Engineer: The target is Tubby C 2 from Salinicoccus.

Target sequence: MKQYQFKLSVDSNRKSVAIENDHDEPVGYIEKGVLRNCEKRNTYSYTSTRGESLTLGLKKRKFRDMNISKYIIISDDTELVFKERPGTSLLHFRVDGRIDDQFMSIEENWSGDMEVYFHGDHIATVKEDVASTETLILADSQLDDHSLKFGILVLMYFMFKLYKRESWDVANLLA

Starting binder: MSIFWKQVVKYLIEIIKNIDDPKKAKDILKKLAKLIKKNLSDLDEEDKKIALGKLRFALRIVREEQ

A model of the two together, with the target as the first chain:
């Protein structure tokens, strides 16, 4: 198992946020991104230290359409769409997508952490460390931190946090 | 379309029309939440998910304009 960590700054300026491995070496950087037809506040880019990059954004929705969240991912000439999966829980986070026709699933666990699966295998858990307020990525030892899978799980964590916040607010509005 | 869904759509339209007035948009959001809460038990599981999804969508657009 490999560990990565990053701190999310709440500064008013756009900032590059470094993801570091457990040797304090950066493996990539997160920053604000822009995608056509995606929400400006909810679009992020990840660039690995080898120069590979992707941008992931929450697709804008029309209020008359189905209200399943869609996440647009652009990497080089590749466009992927991950979709919110209606689960057994009404407010449960789950998104599914495919990379080269192989299934990827990202979902909330019972502890409120984000679990990541690829081709049926668990490849990572992403959680917030309460003591340090860092975000921890606990990854399978064979997960390549320059892969598209890694970039997707990193950026999807921002969507997970957004979804959890909104679900909490919806629950409060219904209380 | 049922009366419930017509009312949901009406509130979503009113939120969009009033997006530049945060207090008014928030008040309309609360009315939408009350409507959904009142009818939630009468909806099947698929319609419950849709109604809650529309409420989450409304919340997001109100927050985006702040």
């Amino acid at each position: 198992m490999k560990q990565y960590q990053f701190k999310l700054s709440v500064d008013s300026n756009r900032k590059s946020v470094a993801i570091e491995n457990d040797h304090d070496e950066p493996v990539g950087y997160i920053e604000k991104g822009v995608l056509r037809n995606c929400e400006k506040r909810n679009t992020y880019s990840y660039t690995s230290t080898r120069g590979e990059s992707l941008t992931l954004g929450l697709k804008k929705r029309k209020f008359r359409d189905m209200n399943i969240s869609k996440y647009i991912i652009i990497s080089d000439d590749t466009e992927l769409v991950f979709k919110e999966r209606p689960g057994t829980s009404l407010l449960h986070f789950r998104v599914d997508g495919r990379i080269d026709d192989q299934f990827m699933s990202i979902e909330e666990n019972w502890s409120g952490d984000m679990e990541v699966y690829f081709h049926g295998d668990h490849i990572a858990t992403v959680k917030e460390d309460v003591a340090s307020t860092e975000t921890l990525i606990l990854a399978d030892s064979q997960l390549d931190d320059h892969s598209l899978k890694f970039g997707i799980l990193v950026l999807m964590y921002f969507m997970f946090k957004l979804y959890k916040r909104e679900s909490w607010d919806v629950a409060n509005l219904l209380a | 379309m049922s009366i419930f869904w017509k009312q949901v759509v009406k509130y979503l339209i009113e939120i969009i029309k009033n997006i530049d007035d945060p207090k008014k948009a928030k008040d309309i959001l609360k009315k939408l939440a009350k409507l959904i809460k009142k009818n939630l038990s009468d909806l099947d599981e698929e319609d419950k998910k849709i109604a809650l999804g529309k409420l989450r969508f409304a919340l997001r657009i109100v927050r985006e304009e702040q």

Analyst: Every structure and binding outcome here is predicted, not measured.

Engineer: The binder's first-helix L12 only grazes target F63. After L12E, is binding more or less avid?

Analyst: Much more avid, the prediction says, so this becomes the parent. E12 rests against target F63, and binder A58, F57 and I50 gain contacts along that loop. The improved fit may help, but the contacts don't explain why glutamate suits.

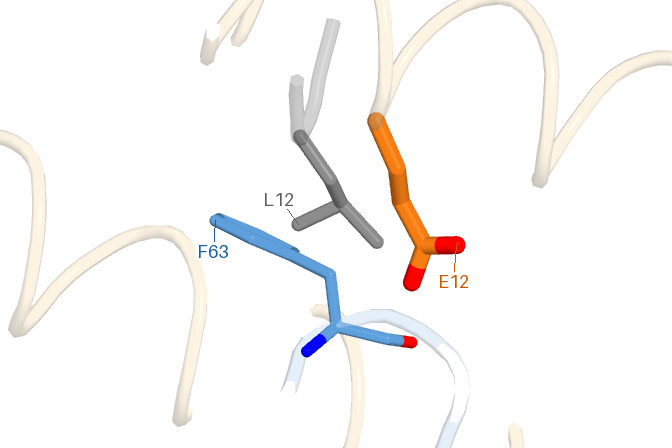
L12E beside target F63, with the old side chain gray, the new one orange and target residues blue. These views use one predicted model apiece and draw its polar contacts as dashes; the description keeps to bonds found in a majority of the models.

Engineer: In the binder's third helix, R56 salt-bridges target E84 and E166 and hydrogen-bonds to S69, while R63 pairs with target D169. Should I expect R56L with R63Y to boost binding?

Analyst: No, expect a steep decline. The pose shifts. L56 keeps hydrophobic contacts, but Y63 merely brushes target R41. Leaving those acids without their arginines probably hurts, though the replacements can't be judged separately.

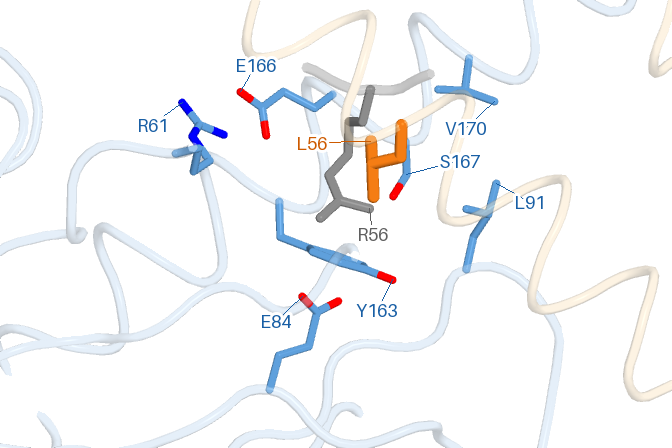
R56L among target E84, L91, Y163, E166 and V170.

Engineer: Binder L52 lies against target L90 and L91. Does L52A make a better or worse binder?

Analyst: A worse one, as modelled. Alanine still touches both leucines, but presumably fills this hydrophobic patch too thinly. Binder K48 also loses target L90.

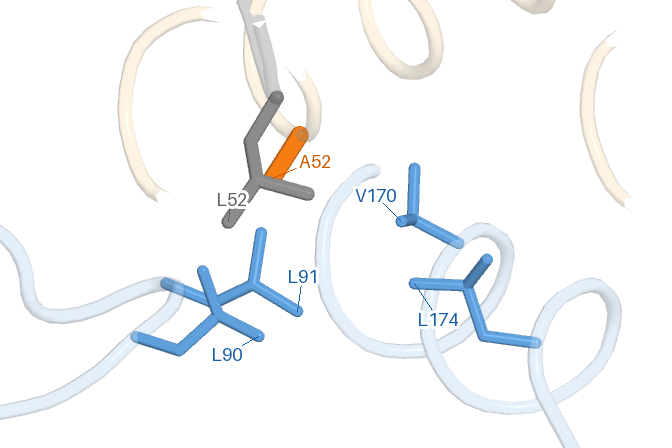
L52A near target L90, L91, V170 and L174.

Engineer: The binder's second-helix L29 touches target L173, and its G53 skims target N67. What do L29E and G53E do to affinity?

Analyst: Nothing meaningful; predicted affinity holds, and the parent stays. E29 still meets target L173. E53 salt-bridges target R61 and hydrogen-bonds to S69, but sits near the acidic E84, so gains and costs may cancel.

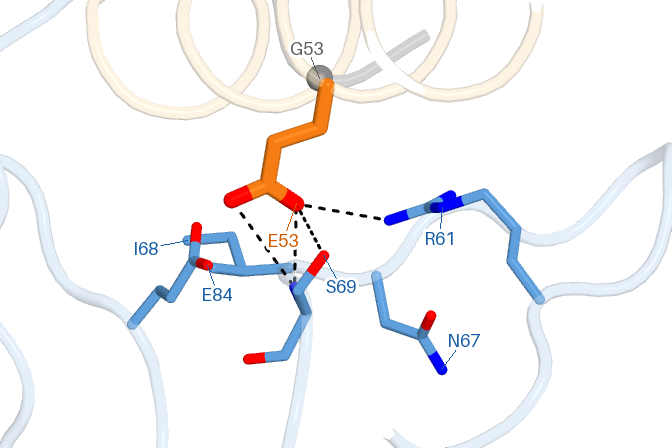
G53E with target R61, N67, I68, S69 and E84.

Engineer: Binder E12 contacts target F63, I50 meets target M66 and I68, and L55 covers target V170, L173 and L174. After E12V, I50V and L55I, is binding more or less avid?

Analyst: Far less avid, it seems. V12 keeps target F63, but V50 only skims target N67, and I55 loses target L173. Thinner hydrophobic contact is a plausible cause, as is giving up E12.

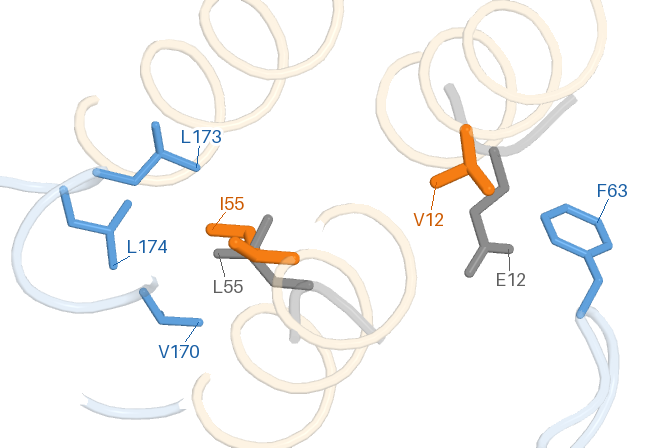
L55I and E12V with target F63, V170, L173 and L174.

Engineer: Binder R60 salt-bridges target E39 and E166, close to the like-charged target R61. Should R60Y boost binding, combined with E12V beside target F63?

Analyst: No, a decline is predicted. Y60 hydrogen-bonds to target E39 and lies against R61, while V12 retains target F63. The lost salt bridges could be responsible, but E12V appears in both this decline and the previous one.

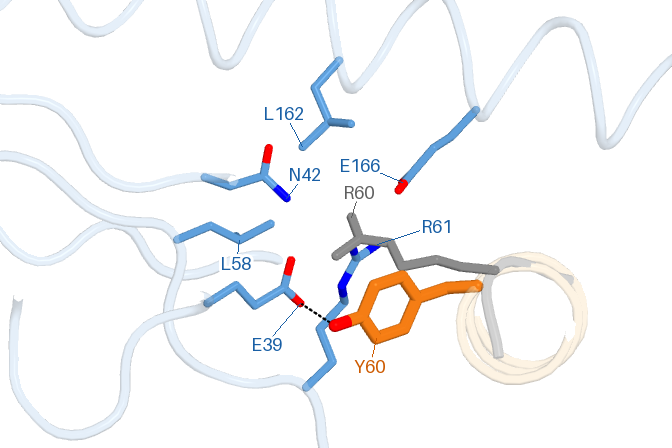
R60Y among target E39, R61 and E166.

Engineer: Binder I15 has only a glancing contact with target F63. Is I15L better or worse?

Analyst: Worse, by prediction. L15 makes no lasting target contact, and binder K54 and A58 both lose target F63. Side-chain shape at this edge may help seat the neighbouring residues.

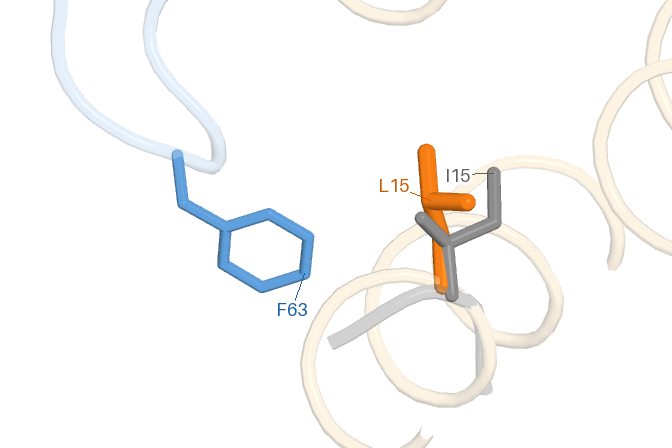
I15L near target F63.

Engineer: Binder E45, early in the third helix, brushes target P86 and L90. What does E45F do to affinity alongside R60H, which replaces the arginine bridging target E39 and E166?

Analyst: The pair raises predicted affinity and becomes the parent. F45 lies across target T88, S89 and L90, plausibly giving that loop a broad nonpolar partner. H60 hydrogen-bonds to target E39 and R61, perhaps easing charge repulsion. Neither earns sole credit, but those salt bridges appear dispensable here.

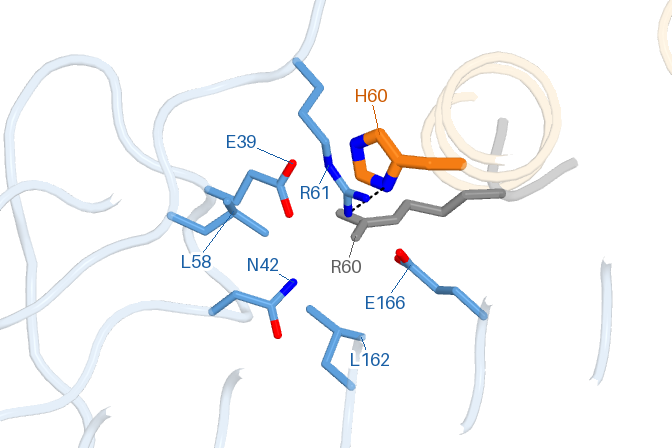
R60H among target E39, R61 and E166.

Engineer: Binder V9 and K26 have no lasting target contacts, while F57 leans on target R61, N67 and I68. After V9G, K26Y and F57L, is binding more or less avid?

Analyst: Apparently neither, so the parent stands. G9 stays clear of the target, Y26 grazes target L173, and L57 meets target R61 and F63. Position 57 seems not to require an aromatic ring.

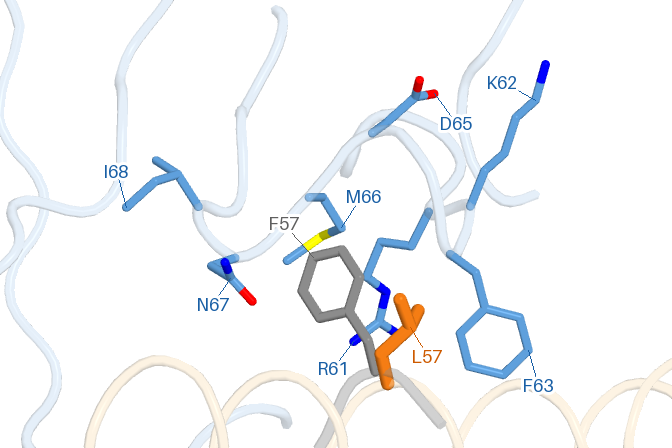
F57L beside target R61, F63, N67 and I68.

Engineer: Binder F45 covers target T88 through L90, K54 touches target N67, and A58 meets target F63. Should F45V, K54E and A58L boost binding?

Analyst: No, expect a large drop. V45 hardly reaches target L90, E54 moves to target M66, and L58 loses steady contact. Valine may be too short and leucine too bulky for these spots, though the charge reversal could also matter.

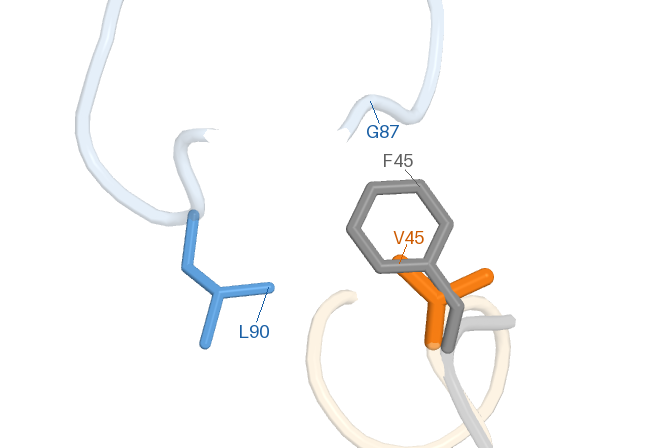
F45V near target G87 and L90, with the old binder laid onto the new pose.

Engineer: Binder E12 touches target F63, L29 touches target L173, and L55 spans target V170, L173 and L174. Do E12Q, L29F and L55E make a better or worse binder?

Analyst: A far worse one, as computed. Q12 and F29 keep their partners, but E55 retains only target V170. A carboxylate on this hydrophobic surface is my main suspect, since shedding its water is costly, but it isn't isolated.

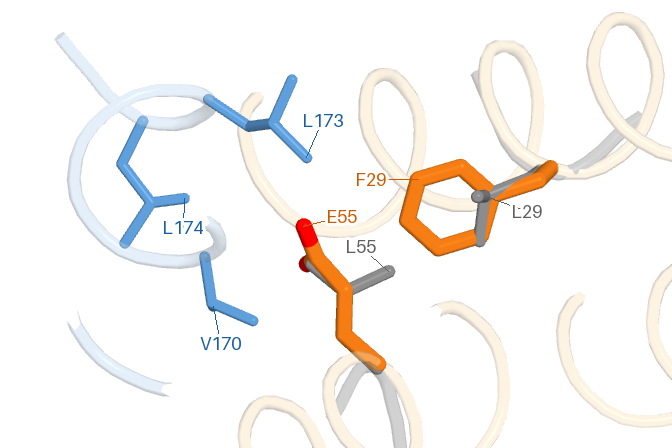
L55E and L29F against target V170, L173 and L174.

Engineer: Binder I16 touches target F63, F57 contacts target R61, N67 and I68, and I61 lies against target K62 and F63. What do I16H, F57L and I61D do to affinity?

Analyst: They raise it in the prediction, giving a new parent. H16 keeps target F63, L57 keeps target R61 and N67, and binder D61 salt-bridges target R61. An acid suits that basic stretch and may explain the gain, though the replacements share the credit.

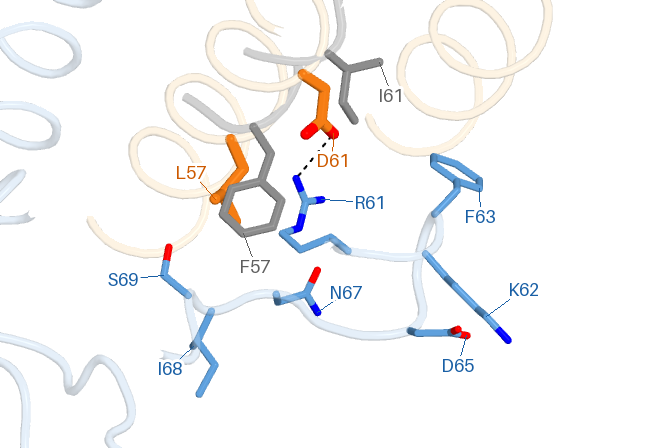
F57L and I61D beside target R61, K62, F63 and N67.

Engineer: Binder G53 now just reaches target L91. After G53T, is binding more or less avid?

Analyst: It looks unchanged in the model, and the parent remains. T53 only brushes target N67 and L91. As with glutamate earlier, there seems to be room for a side chain without clear reward.

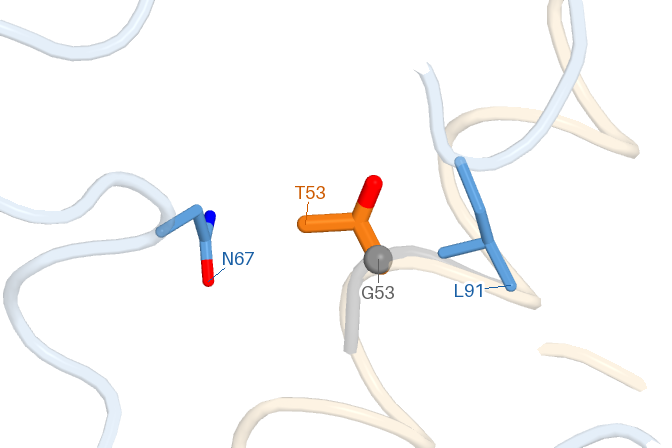
G53T near target N67 and L91.

Engineer: Binder K48 skims target L90, and L52 sits against target L90 and L91. Should I expect a boost from K48Q with L52A?

Analyst: No, a sharp decline is likely. Q48 still skims target L90, but A52 loses target L91, and binder F45 loses target L90. L52A was unfavorable alone, so it probably contributes again.

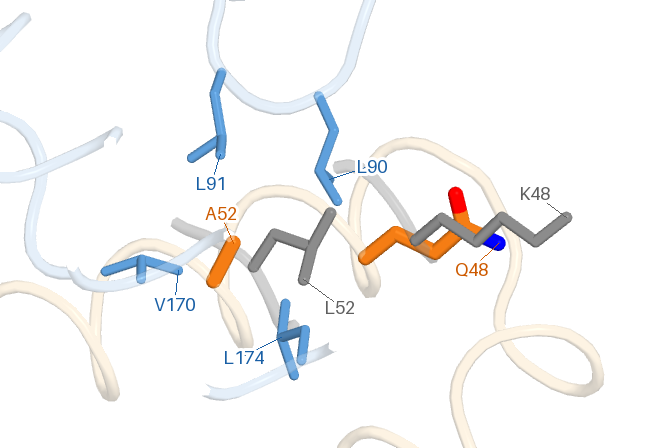
L52A and K48Q near target L90, L91, V170 and L174.

Engineer: Binder H16 meets target F63, K49 touches target L90 and hydrogen-bonds to the G87 backbone, and L55 contacts target V170 and L174. Is the binder better or worse with H16N, K49R and L55E?

Analyst: Much worse, as predicted. N16 loses target F63, R49 turns toward the backbone of target M66 and N67, and E55 sits against target V170 and L173. Binder R56 also loses its bridge to target E84. Charge on the hydrophobic patch is again a likely contributor.

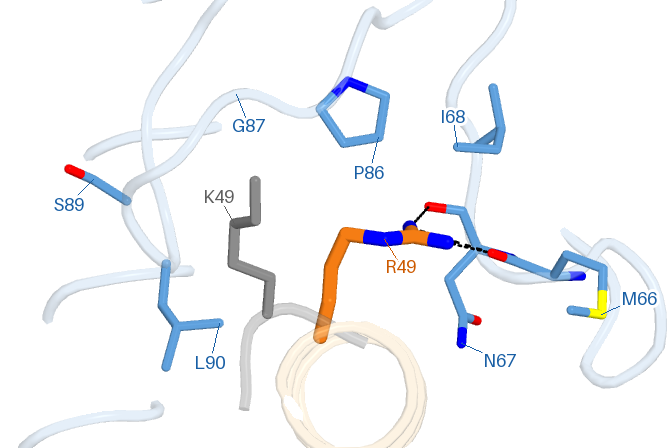
K49R among target M66, N67, P86, G87 and L90.

Engineer: Which design comes out best overall?

Analyst: The one carrying L12E, I16H, E45F, F57L, R60H and I61D, predicted to bind far better than the start.

Its sequence: MSIFWKQVVKYEIEIHKNIDDPKKAKDILKKLAKLIKKNLSDLDFEDKKIALGKLRLALHDVREEQ

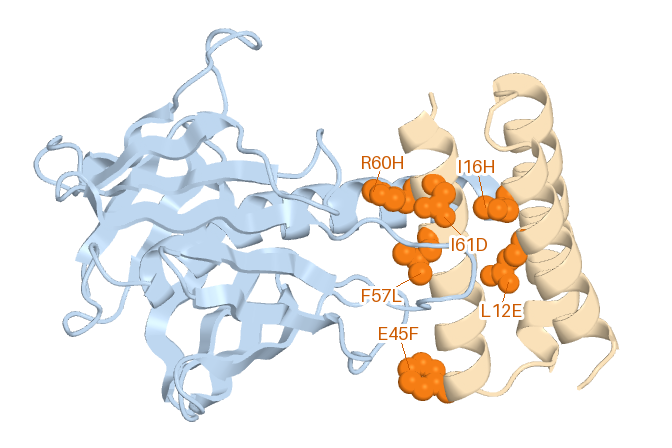
The whole final complex, with the target pale blue, the binder pale orange and side chains that differ from the start as orange spheres.

Engineer: What does this target want from a binder?

Analyst: The predictions favor a third helix combining hydrophobic bulk with matched charges. On the binder, they favor leucine at 52 against target L90 and L91, leucine at 55 against target V170 and L174, and phenylalanine at 45 across the target's T88–L90 loop. Binder R56 answers target E84 and E166, R63 answers target D169, and D61 answers target R61, while H60 hydrogen-bonds to target E39 and E166. Near target F63, they favor binder E12 and I15, with H16 maintaining contact. Binder positions 53 and 57 look more forgiving.

They disfavor shrinking binder 52 and placing leucine at 15. On evidence from combined replacements only, they also disfavor shrinking 45, putting an acid at 55, and removing the arginines at 56 and 63.